# Mutating an antibody Fv against a Chloroflexota Ig-like domain

The target was a bacterial Ig-like domain-containing protein from Chloroflexota.

Target sequence: MPTATVTPVPTATPTPEPTPTSTPRSVTFNLALDFEGIGDESVVRSDTVLLRGRTTPDAIVSVNGVIIPVQADGTFELTLALDPGPNLIEIVASDLDGNSVSSSLAIISIPEDSP

Starting Fv, with the heavy chain (HC) and light chain (LC) each numbered sequentially: VH: DVQLQESGPSLVKPSQTLSLTCSVTGDSIRNKPWSWIRKFPGNRLEYMGYVQNPENIDYNPSLKSRISITRDTSKNQYYLDLNSVTTEDTATYYCANGFFDYWGQGTLVTVSA VL: DIVLTQSPATLSVTPGNSVSLSCRASQSVSKSLHWYQQKSHESPRLLIKAASTLESGIPSRFSGSGSGTDFTLSINSVETEDFGMYFCQQNREGPYTFGGGTKLEIK

Computed backbone of the complex, before any changes:
């Protein structure tokens, strides 16, 4: 008795298309940060600090090695939790063309009184 | 390149106010913490407090009723006022930055009648 | 207040030998523990920051270790310029505090 073999019809699997970031780069790749007037070597009287920043559109931003969301216009905002005492905050902005800029701050957190 | 220098009287009578000046060179005192620390006879060190700006000042709770730390950014100086002193306030007084990696040379203040 | 207890209070050593100085915190200070040297008639000098980071310009014979409550300053092959007072300091929690010190002396 012949055995019928059913060959599955191949289905074309769509290849996911990468979504390239194609914004032309200028000589003005940058990173601008705003810690609400808080600078390197300063004391913050809170257990958090608000980081606002702007970088070149399509840049990738990391804070202490963690990639964070960045808006299409290059703006970003993050509330950073601070450990009591000294904190080192390192921010890196980079693009796919190998350009990067970085900034770092060492700040001391003295949270306001906690009963 | 940052340097701190204490100045003020070496002798203060009990019940008076101890007033010291720290002169800072090589950096601006704006927007950074600047501290006072004292060393008692017997080598005990005590953090007294810091001033960064008028909204950001810290005092050791042990001194809070008697201490004032102020600044004058136009002179790049900050100050210690310790009220109602007793002989127990006899110490070498140091100014230092906020991370305590730069210190003045210290000034001995004796409280004695 | 966080109490820092240093031991021993006095440590006598012959130059060339190695020593370890202890600092014990009454509660965790994580890595926020710093070491200072103070010689007679001088101001304190930062040696080690954040428990184990050697300050620029400090000889490599100095090292620090520990986290939480137990910390050690080690001096490998003590030199004559190393004699003096050693203090630990915490800035994890206000008020910031210092240990009572260890005197390192010759012999």
């Amino acid at each position: 008795m012949p055995t019928a073999t059913v060959t599955p019809v191949p289905t074309a699997t769509p290849t996911p298309e990468p979504t390239p970031t194609s914004t032309p780069r200028s000589v003005t790749f940058n990173l601008a940060l705003d810690f609400e007037g808080i600078g390197d070597e300063s004391v913050v009287r809170s257990d958090t600090v608000l980081l606002r920043g702007r970088t070149t559109p399509d840049a990738i931003v990391s804070v202490n090695g963690v990639i964070i969301p960045v808006q299409a216009d290059g703006t970003f905002e993050l509330t950073l939790a601070l450990d009591p005492g000294p904190n080192l905050i390192e921010i890196v902005a980079s693009d796919l063309d190998g350009n990067s800029v970085s900034s770092s701050l060492a700040i001391i957190s003295i949270p306001e009184d906690s009963p | 390149d940052v340097q701190l220098q204490e100045s003020g009287p070496s002798l203060v009578k009990p019940s008076q106010t101890l007033s010291l000046t720290c002169s800072v060179t090589g950096d601006s005192i704006r927007n950074k913490p600047w501290s006072w620390i004292r060393k008692f006879p017997g080598n005990r060190l005590e953090y007294m407090g810091y001033v960064q700006n008028p909204e950001n000042i810290d005092y050791n709770p042990s001194l809070k009723s008697r201490i004032s730390i102020t600044r004058d950014t136009s002179k790049n100086q900050y100050y210690l006022d310790l009220n109602s002193v007793t002989t127990e306030d006899t110490a070498t007084y140091y100014c230092a930055n906020g991370f305590f990696d730069y210190w003045g040379q210290g000034t001995l203040v004796t409280v004695s009648a | 207040d966080i109490v820092l207890t240093q031991s021993p209070a006095t440590l006598s050593v012959t130059p060339g030998n190695s020593v370890s100085l202890s600092c014990r915190a009454s509660q965790s200070v994580s890595k926020s523990l710093h070491w200072y040297q103070q010689k007679s008639h001088e101001s304190p000098r930062l040696l080690i920051k954040a428990a184990s980071t050697l300050e620029s310009g400090i000889p490599s014979r100095f090292s620090g270790s520990g986290s939480g409550t137990d910390f050690t300053l080690s001096i490998n092959s003590v030199e004559t310029e190393d004699f003096g007072m050693y203090f630990c300091q915490q800035n994890r929690e206000g008020p910031y505090t210092f240990g009572g010190g260890t005197k390192l002396e010759i012999k």

All structures and binding effects described here were predicted by computation, and none was measured.

## Trial 1: HC Y50F/G98L

HC Y50, in CDR-H2, packed against target V43 and I110 and hydrogen-bonded to R45, while HC G98, in CDR-H3, only grazed target I108. With Y50F/G98L, the Fv was predicted to bind better, and it became the working design.

HC F50 gave up the hydrogen bond but kept both hydrophobic contacts, and HC L98 rested on target I108. HC N56 gained packing with target V43, while LC Y96 eased off target I110. Both mutations put nonpolar surface against nonpolar residues, though this trial could not apportion the credit.

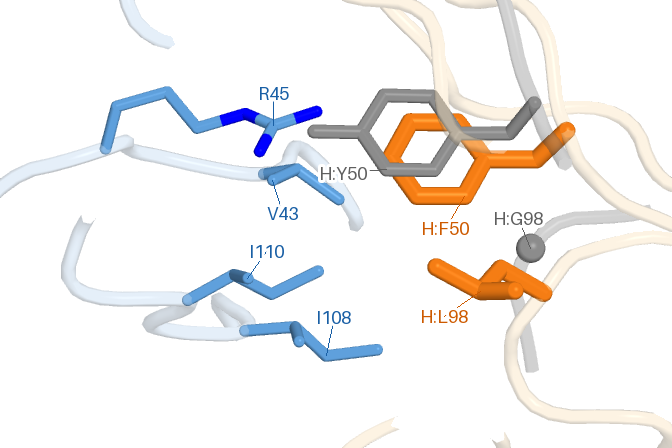
HC Y50F/G98L beside target V43, R45, I108 and I110, with old side chains in gray, new ones in orange and target residues in blue. Throughout, dashed lines are the polar contacts of just the one model drawn; the text goes by what most predictions agree on, which may be fewer bonds.

## Trial 2: HC I57G and LC S32F

HC I57 hydrogen-bonded to target R45 through its backbone, and LC S32, in CDR-L1, lay against target P86. Changing them to glycine and phenylalanine was predicted to impair binding, so neither mutation was kept.

Both contacts survived, which left the decline unexplained. Glycine may have loosened CDR-H2, or the ring may have fitted poorly beside the proline.

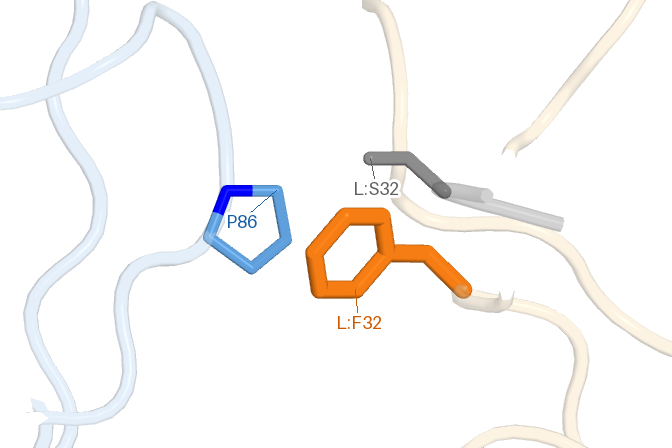
LC S32F beside target P86.

## Trial 3: HC L98F

HC L98 packed against target I108 in the working design. With phenylalanine in its place, the Fv was predicted to bind far worse, and leucine stayed.

The variant had no reliable binding pose, so its contacts could not be read. Since both residues are hydrophobic, the likely problem was shape: a rigid ring may not have fitted where leucine did.

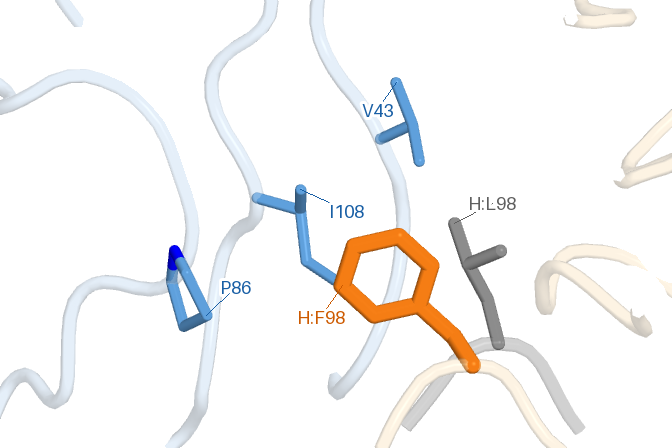
HC L98F with target V43, P86 and I108.

## Trial 4: LC Y96I

LC Y96, in CDR-L3, made only glancing contact with target I108 and I110. Y96I was predicted to impair binding severely and was discarded.

No dependable pose emerged, a surprising result for so lightly engaged a residue. This position commonly lies where the two antibody chains meet, so its ring may have supported the shape of the binding site in a way isoleucine could not.

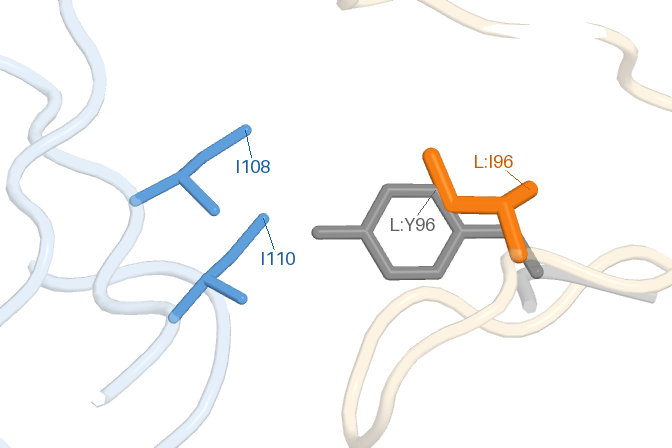
LC Y96I near target I108 and I110.

## Trial 5: HC L98A and LC Y96A

Both HC L98, which rested on target I108, and LC Y96, which brushed I108 and I110, were shortened to alanine. The double mutant was predicted to bind much worse, leaving the working design unchanged.

It could not be placed on the target with confidence. Trimming both side chains may have left a hollow opposite target I108, although trial 4 suggested that losing the tyrosine could have been enough.

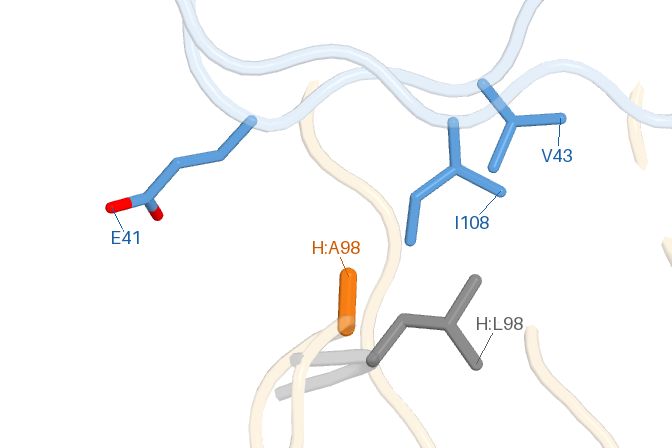
HC L98A, overlaid on the earlier design's pose, with target E41, V43 and I108.

## Trial 6: HC F99R

HC F99, in CDR-H3, packed against target E41 and the strand residues A106, I107 and I108. An arginine here was predicted to bind worse and was not adopted.

HC R99 formed salt bridges with target D40 and E41 and still packed on E41, but it left the strand. HC N97 gained a hydrogen bond to target E41, while HC K32 lost its salt bridge to that residue. Charge pairs must compete with water, and these probably could not repay the lost hydrophobic packing.

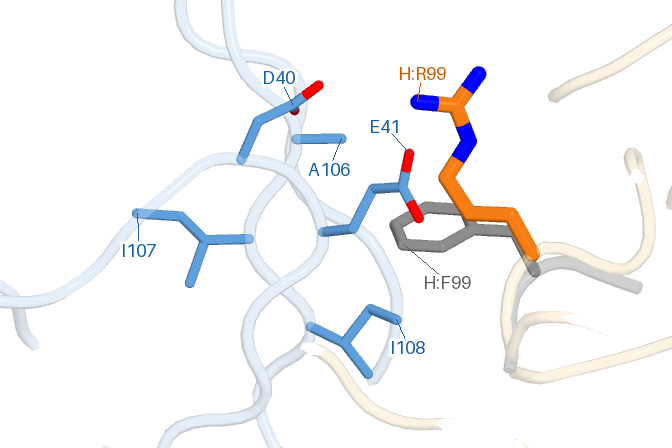
HC F99R with target D40, E41, A106, I107 and I108.

## Trial 7: LC S32I/Y96T

LC S32 sat against target P86, and LC Y96 lightly touched target I108 and I110. S32I/Y96T put a β-branched residue at each position. The pair was predicted to impair binding sharply and was dropped.

The complex had no trustworthy pose. Removing the ring at LC 96 again coincided with a large loss, so little could be concluded about LC I32.

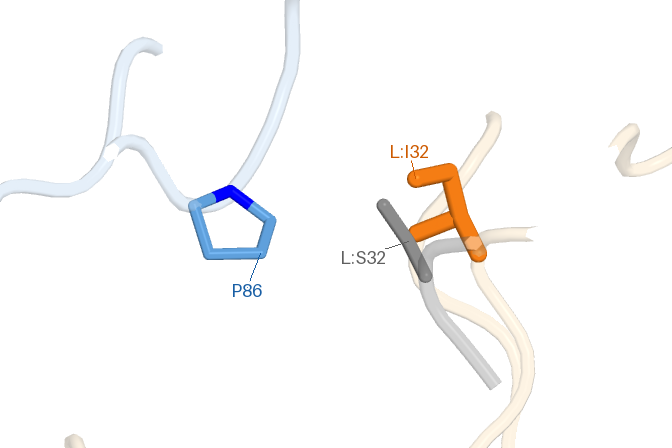
LC S32I, overlaid on the earlier design's pose, beside target P86.

## Trial 8: HC F99L and LC N91Y

HC F99 covered target E41 and A106 through I108, while LC N91, in CDR-L3, packed on target P86. The variant with leucine and tyrosine at these positions was predicted to bind worse, and the working design stood.

HC L99 contacted target E41, P86 and I108 but no longer A106 or I107, and LC Y91 lay on target G85 and P86. The salt bridge from HC K32 to target E41 disappeared, as did the packing of LC S32 on target P86. Reduced coverage of the strand was a plausible cause, as in trial 6, though the tyrosine may have contributed.

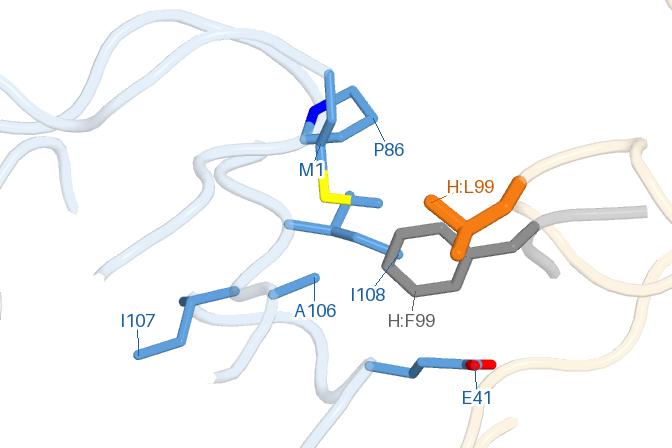
HC F99L with target E41, P86, A106, I107 and I108.

## Trial 9: HC Q52Y/F99W

HC Q52, in CDR-H2, packed on target S42 and V43 and hydrogen-bonded to the V43 backbone. HC F99 lay across target E41 and the A106–I108 strand. Enlarging both through Q52Y/F99W was predicted to impair binding greatly, and both mutations were set aside.

No convincing pose was found. Tyrosine probably could not reproduce the glutamine's hydrogen bond, and tryptophan may have crowded the strand, but the effects could not be separated.

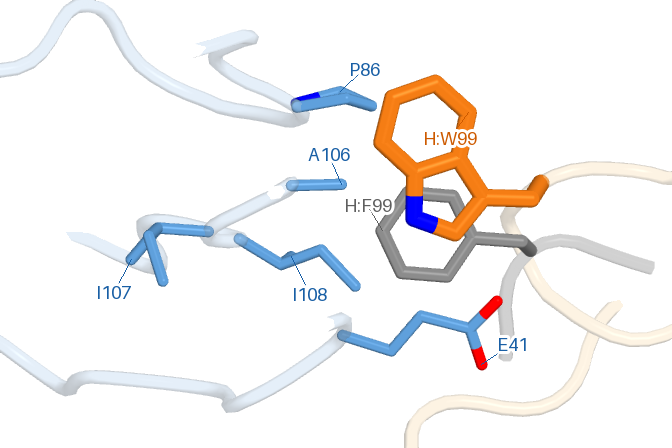
HC F99W with target E41, P86, A106, I107 and I108.

## Trial 10: HC L98G

This mutation returned HC L98, which packed on target I108, to the original glycine. The revertant was predicted to bind about as well as the working design, which kept its leucine.

HC G98 barely reached target I108, and HC N56 lost its packing on target V43, yet neither change seemed costly. Because this variant differed from the starting Fv only by HC Y50F, that mutation probably supplied most of the gain in trial 1. A plain ring apparently suited target V43 and I110 better, even without the hydrogen bond to R45.

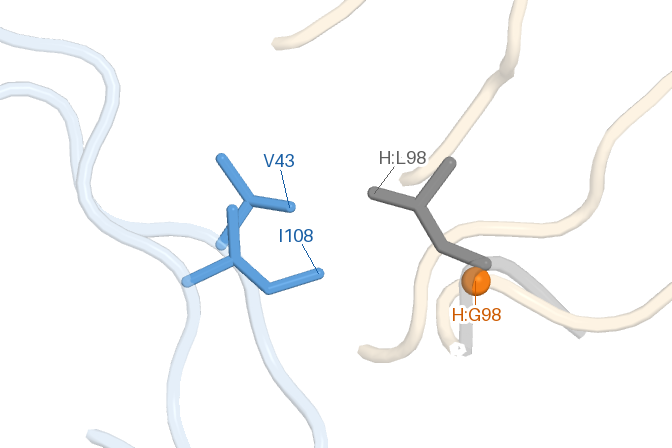
HC L98G near target V43 and I108.

## Trial 11: HC Q52F/L98M

HC Q52 held the backbone of target V43 and packed along S42 and V43, while HC L98 met target I108. With Q52F/L98M, the Fv was predicted to bind far worse, so the pair was rejected.

Its position on the target was too uncertain to interpret. Phenylalanine has no side-chain group to replace the glutamine's hydrogen bond, which made it a likely culprit, although methionine was not tested alone.

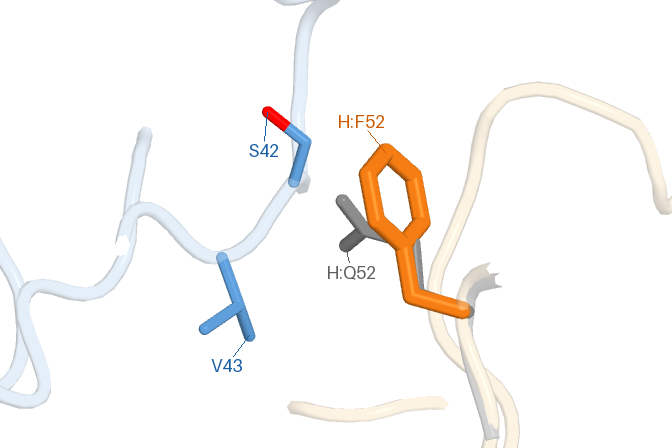
HC Q52F, overlaid on the earlier design's pose, with target S42 and V43.

## Trial 12: HC N56D and LC Y96L

HC N56, in CDR-H2, hydrogen-bonded to target R45 and the V43 backbone and packed against both residues. LC Y96 skimmed target I108 and I110. Introducing aspartate and leucine, respectively, was predicted to impair binding heavily, and the working design was retained.

The variant lacked a credible pose. Aspartate might seem a natural partner for target R45, but it lacks asparagine's hydrogen-bond donor and adds negative charge against an acidic target. The missing ring at LC 96 could equally have explained the result.

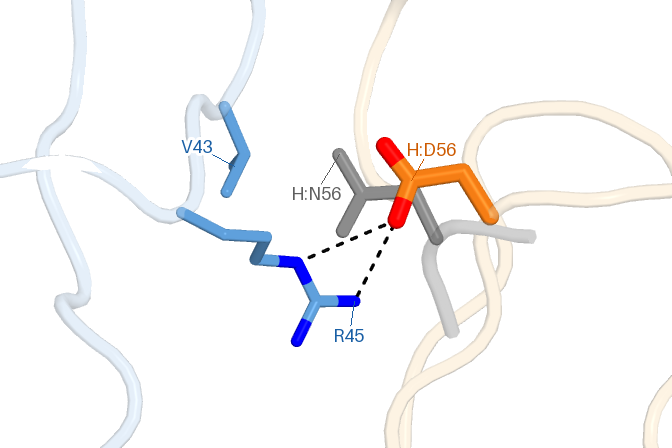
HC N56D with target V43 and R45.

## Trial 13: HC Q52M/L98G

Methionine replaced HC Q52, which lay along target S42 and V43 and bonded to the V43 backbone, and glycine replaced HC L98 opposite target I108. This combination was predicted to bind much worse and went no further.

No pose could be trusted, but the comparison was informative. HC L98G alone had been roughly neutral, which pointed to HC Q52M. Methionine resembles glutamine in size and flexibility, so the amide and its hydrogen bond were probably what mattered.

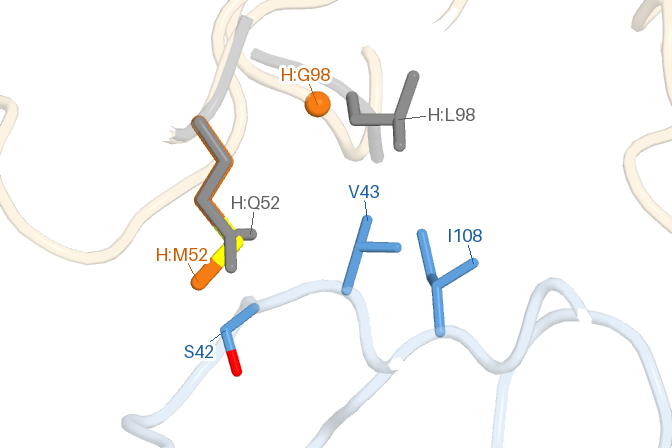
HC Q52M/L98G, overlaid on the earlier design's pose, with target S42, V43 and I108.

## Trial 14: HC F50L and LC N91D

HC F50 spanned target V43 and I110, and LC N91 rested on target P86. Together, HC F50L and LC N91D were predicted to impair binding severely, and neither was carried forward.

The modelled complex was unreliable. Leucine may have been too small to bridge the two hydrophobic residues, or aspartate may have buried an unpaired charge against the proline.

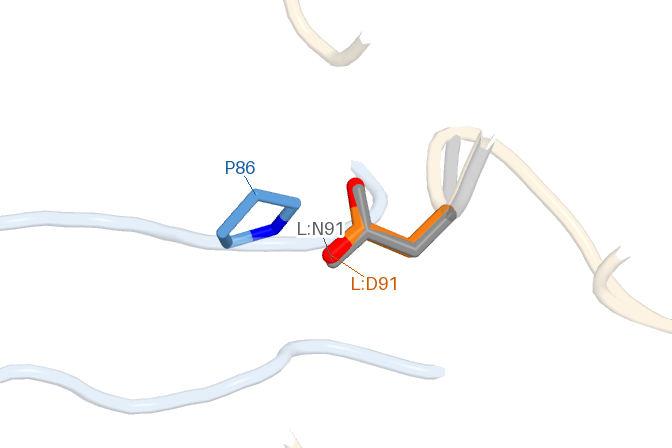
LC N91D, overlaid on the earlier design's pose, beside target P86.

## Trial 15: HC N56F and LC R92I

HC N56 packed on and hydrogen-bonded to target V43 and R45, while LC R92, in CDR-L3, packed on target P84. Made hydrophobic at both positions, with phenylalanine and isoleucine, the Fv was predicted to bind worse. The working design stayed as it was.

HC F56 packed along target V43, V44 and R45 without the asparagine's hydrogen bonds, and the backbone bond from HC I57 to target R45 also vanished. LC I92 only brushed target P84, G85 and P86. The added nonpolar contact probably could not offset the lost hydrogen bonds and the looser fit at P84.

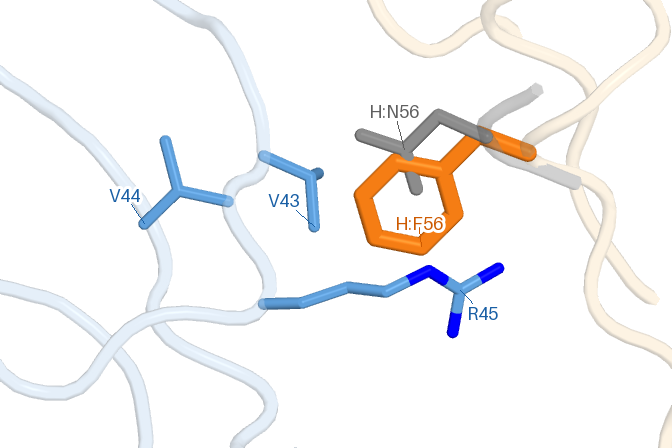
HC N56F with target V43, V44 and R45.

## Trial 16: HC R30K/P33S

In CDR-H1, HC R30 had no stable contact with the target, whereas HC P33 packed on target E41, S42 and V43. R30K/P33S was predicted to improve binding, and this variant became the working design.

HC K30 also made no lasting contact, but HC S33 formed a backbone-to-backbone hydrogen bond with target E41. HC N97 gained a hydrogen bond to target E41 and HC L98 gained packing on target E41 and S42, while HC K32 lost its salt bridge. Replacing proline frees a backbone NH and makes room, so P33S was the likelier cause, although it was not isolated.

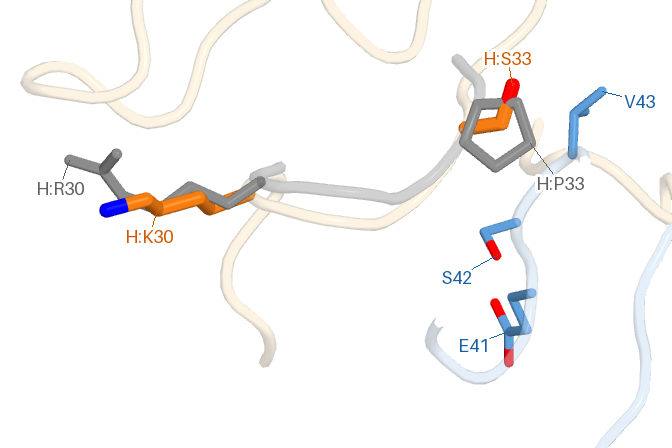
HC R30K/P33S with target E41, S42 and V43.

## Trial 17: HC N56W/L98M

HC N56 hydrogen-bonded to target R45 and the V43 backbone and packed on V43. HC L98 now touched target E41, S42, V43 and I108. The N56W/L98M variant was predicted to bind far worse and was abandoned.

It yielded no dependable pose. Tryptophan probably disrupted the asparagine's hydrogen bonds, as phenylalanine had, though methionine may also have fitted poorly in the more enclosed site at HC 98.

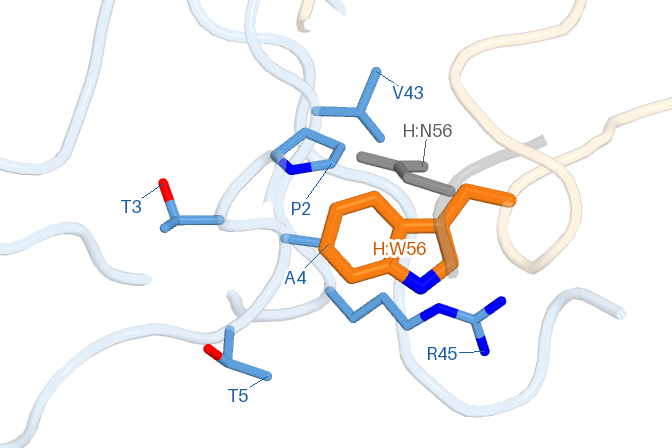
HC N56W with target V43, R45 and the N-terminal residues P2 to T5.

## Trial 18: LC Y96W

LC Y96 still made only marginal contact with target I108 and I110. With tryptophan there, the Fv was predicted to bind better, and the mutation joined the working design.

LC W96 packed directly on target I108. Some contacts faded, namely HC N56 packing on target V43, the HC N97 hydrogen bond to target E41, and HC F99 packing on target P86. The larger ring probably closed a gap while preserving the aromatic support missing from the isoleucine, alanine, threonine and leucine variants.

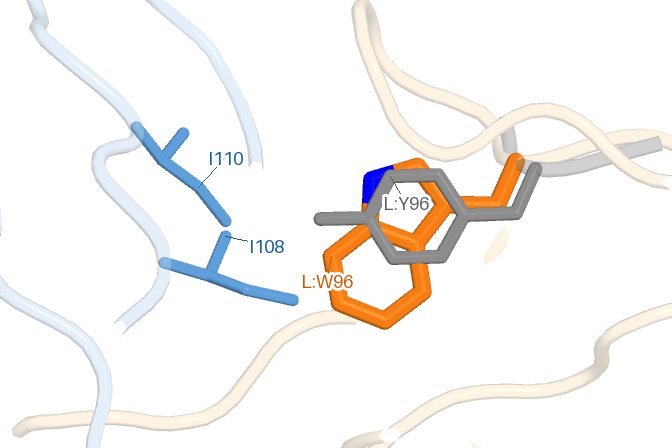
LC Y96W near target I108 and I110.

## The final design

The best design carried HC R30K/P33S/Y50F/G98L and LC Y96W. It was predicted to bind far better than the starting Fv, with moderate confidence in the modelled interface.

Final sequences: VH: DVQLQESGPSLVKPSQTLSLTCSVTGDSIKNKSWSWIRKFPGNRLEYMGFVQNPENIDYNPSLKSRISITRDTSKNQYYLDLNSVTTEDTATYYCANLFFDYWGQGTLVTVSA VL: DIVLTQSPATLSVTPGNSVSLSCRASQSVSKSLHWYQQKSHESPRLLIKAASTLESGIPSRFSGSGSGTDFTLSINSVETEDFGMYFCQQNREGPWTFGGGTKLEIK

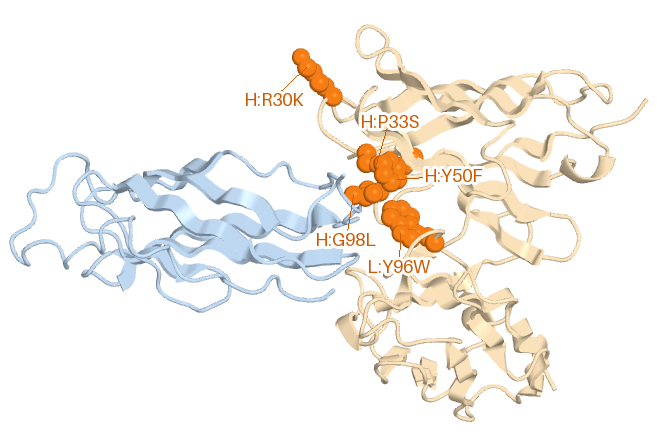
The whole final complex, with the target in pale blue, the Fv in pale orange and side chains that differ from the start as orange spheres.

## What this target wants from a binder

The predictions favored aromatic cover for the target's hydrophobic residues: HC F50 on V43 and I110, HC F99 on A106 through I108, and LC W96 on I108. HC L98 also packed there, although glycine did about as well when tested.

Along the target's E41–R45 loop, they favored hydrogen bonding, much of it to the backbone. HC S33 paired with E41, the amides of HC Q52 and N56 held V43, and HC N56 and the backbone of I57 engaged R45. LC S32, N91 and R92 lay against target P84 and P86, and no variant that changed them was predicted to improve binding.

The predictions argued against removing the ring at LC 96, placing phenylalanine at HC 98, and trading the strand packing of HC F99 for salt bridges. They also disfavored replacing the amides at HC 52 and 56, though that evidence came from paired mutations.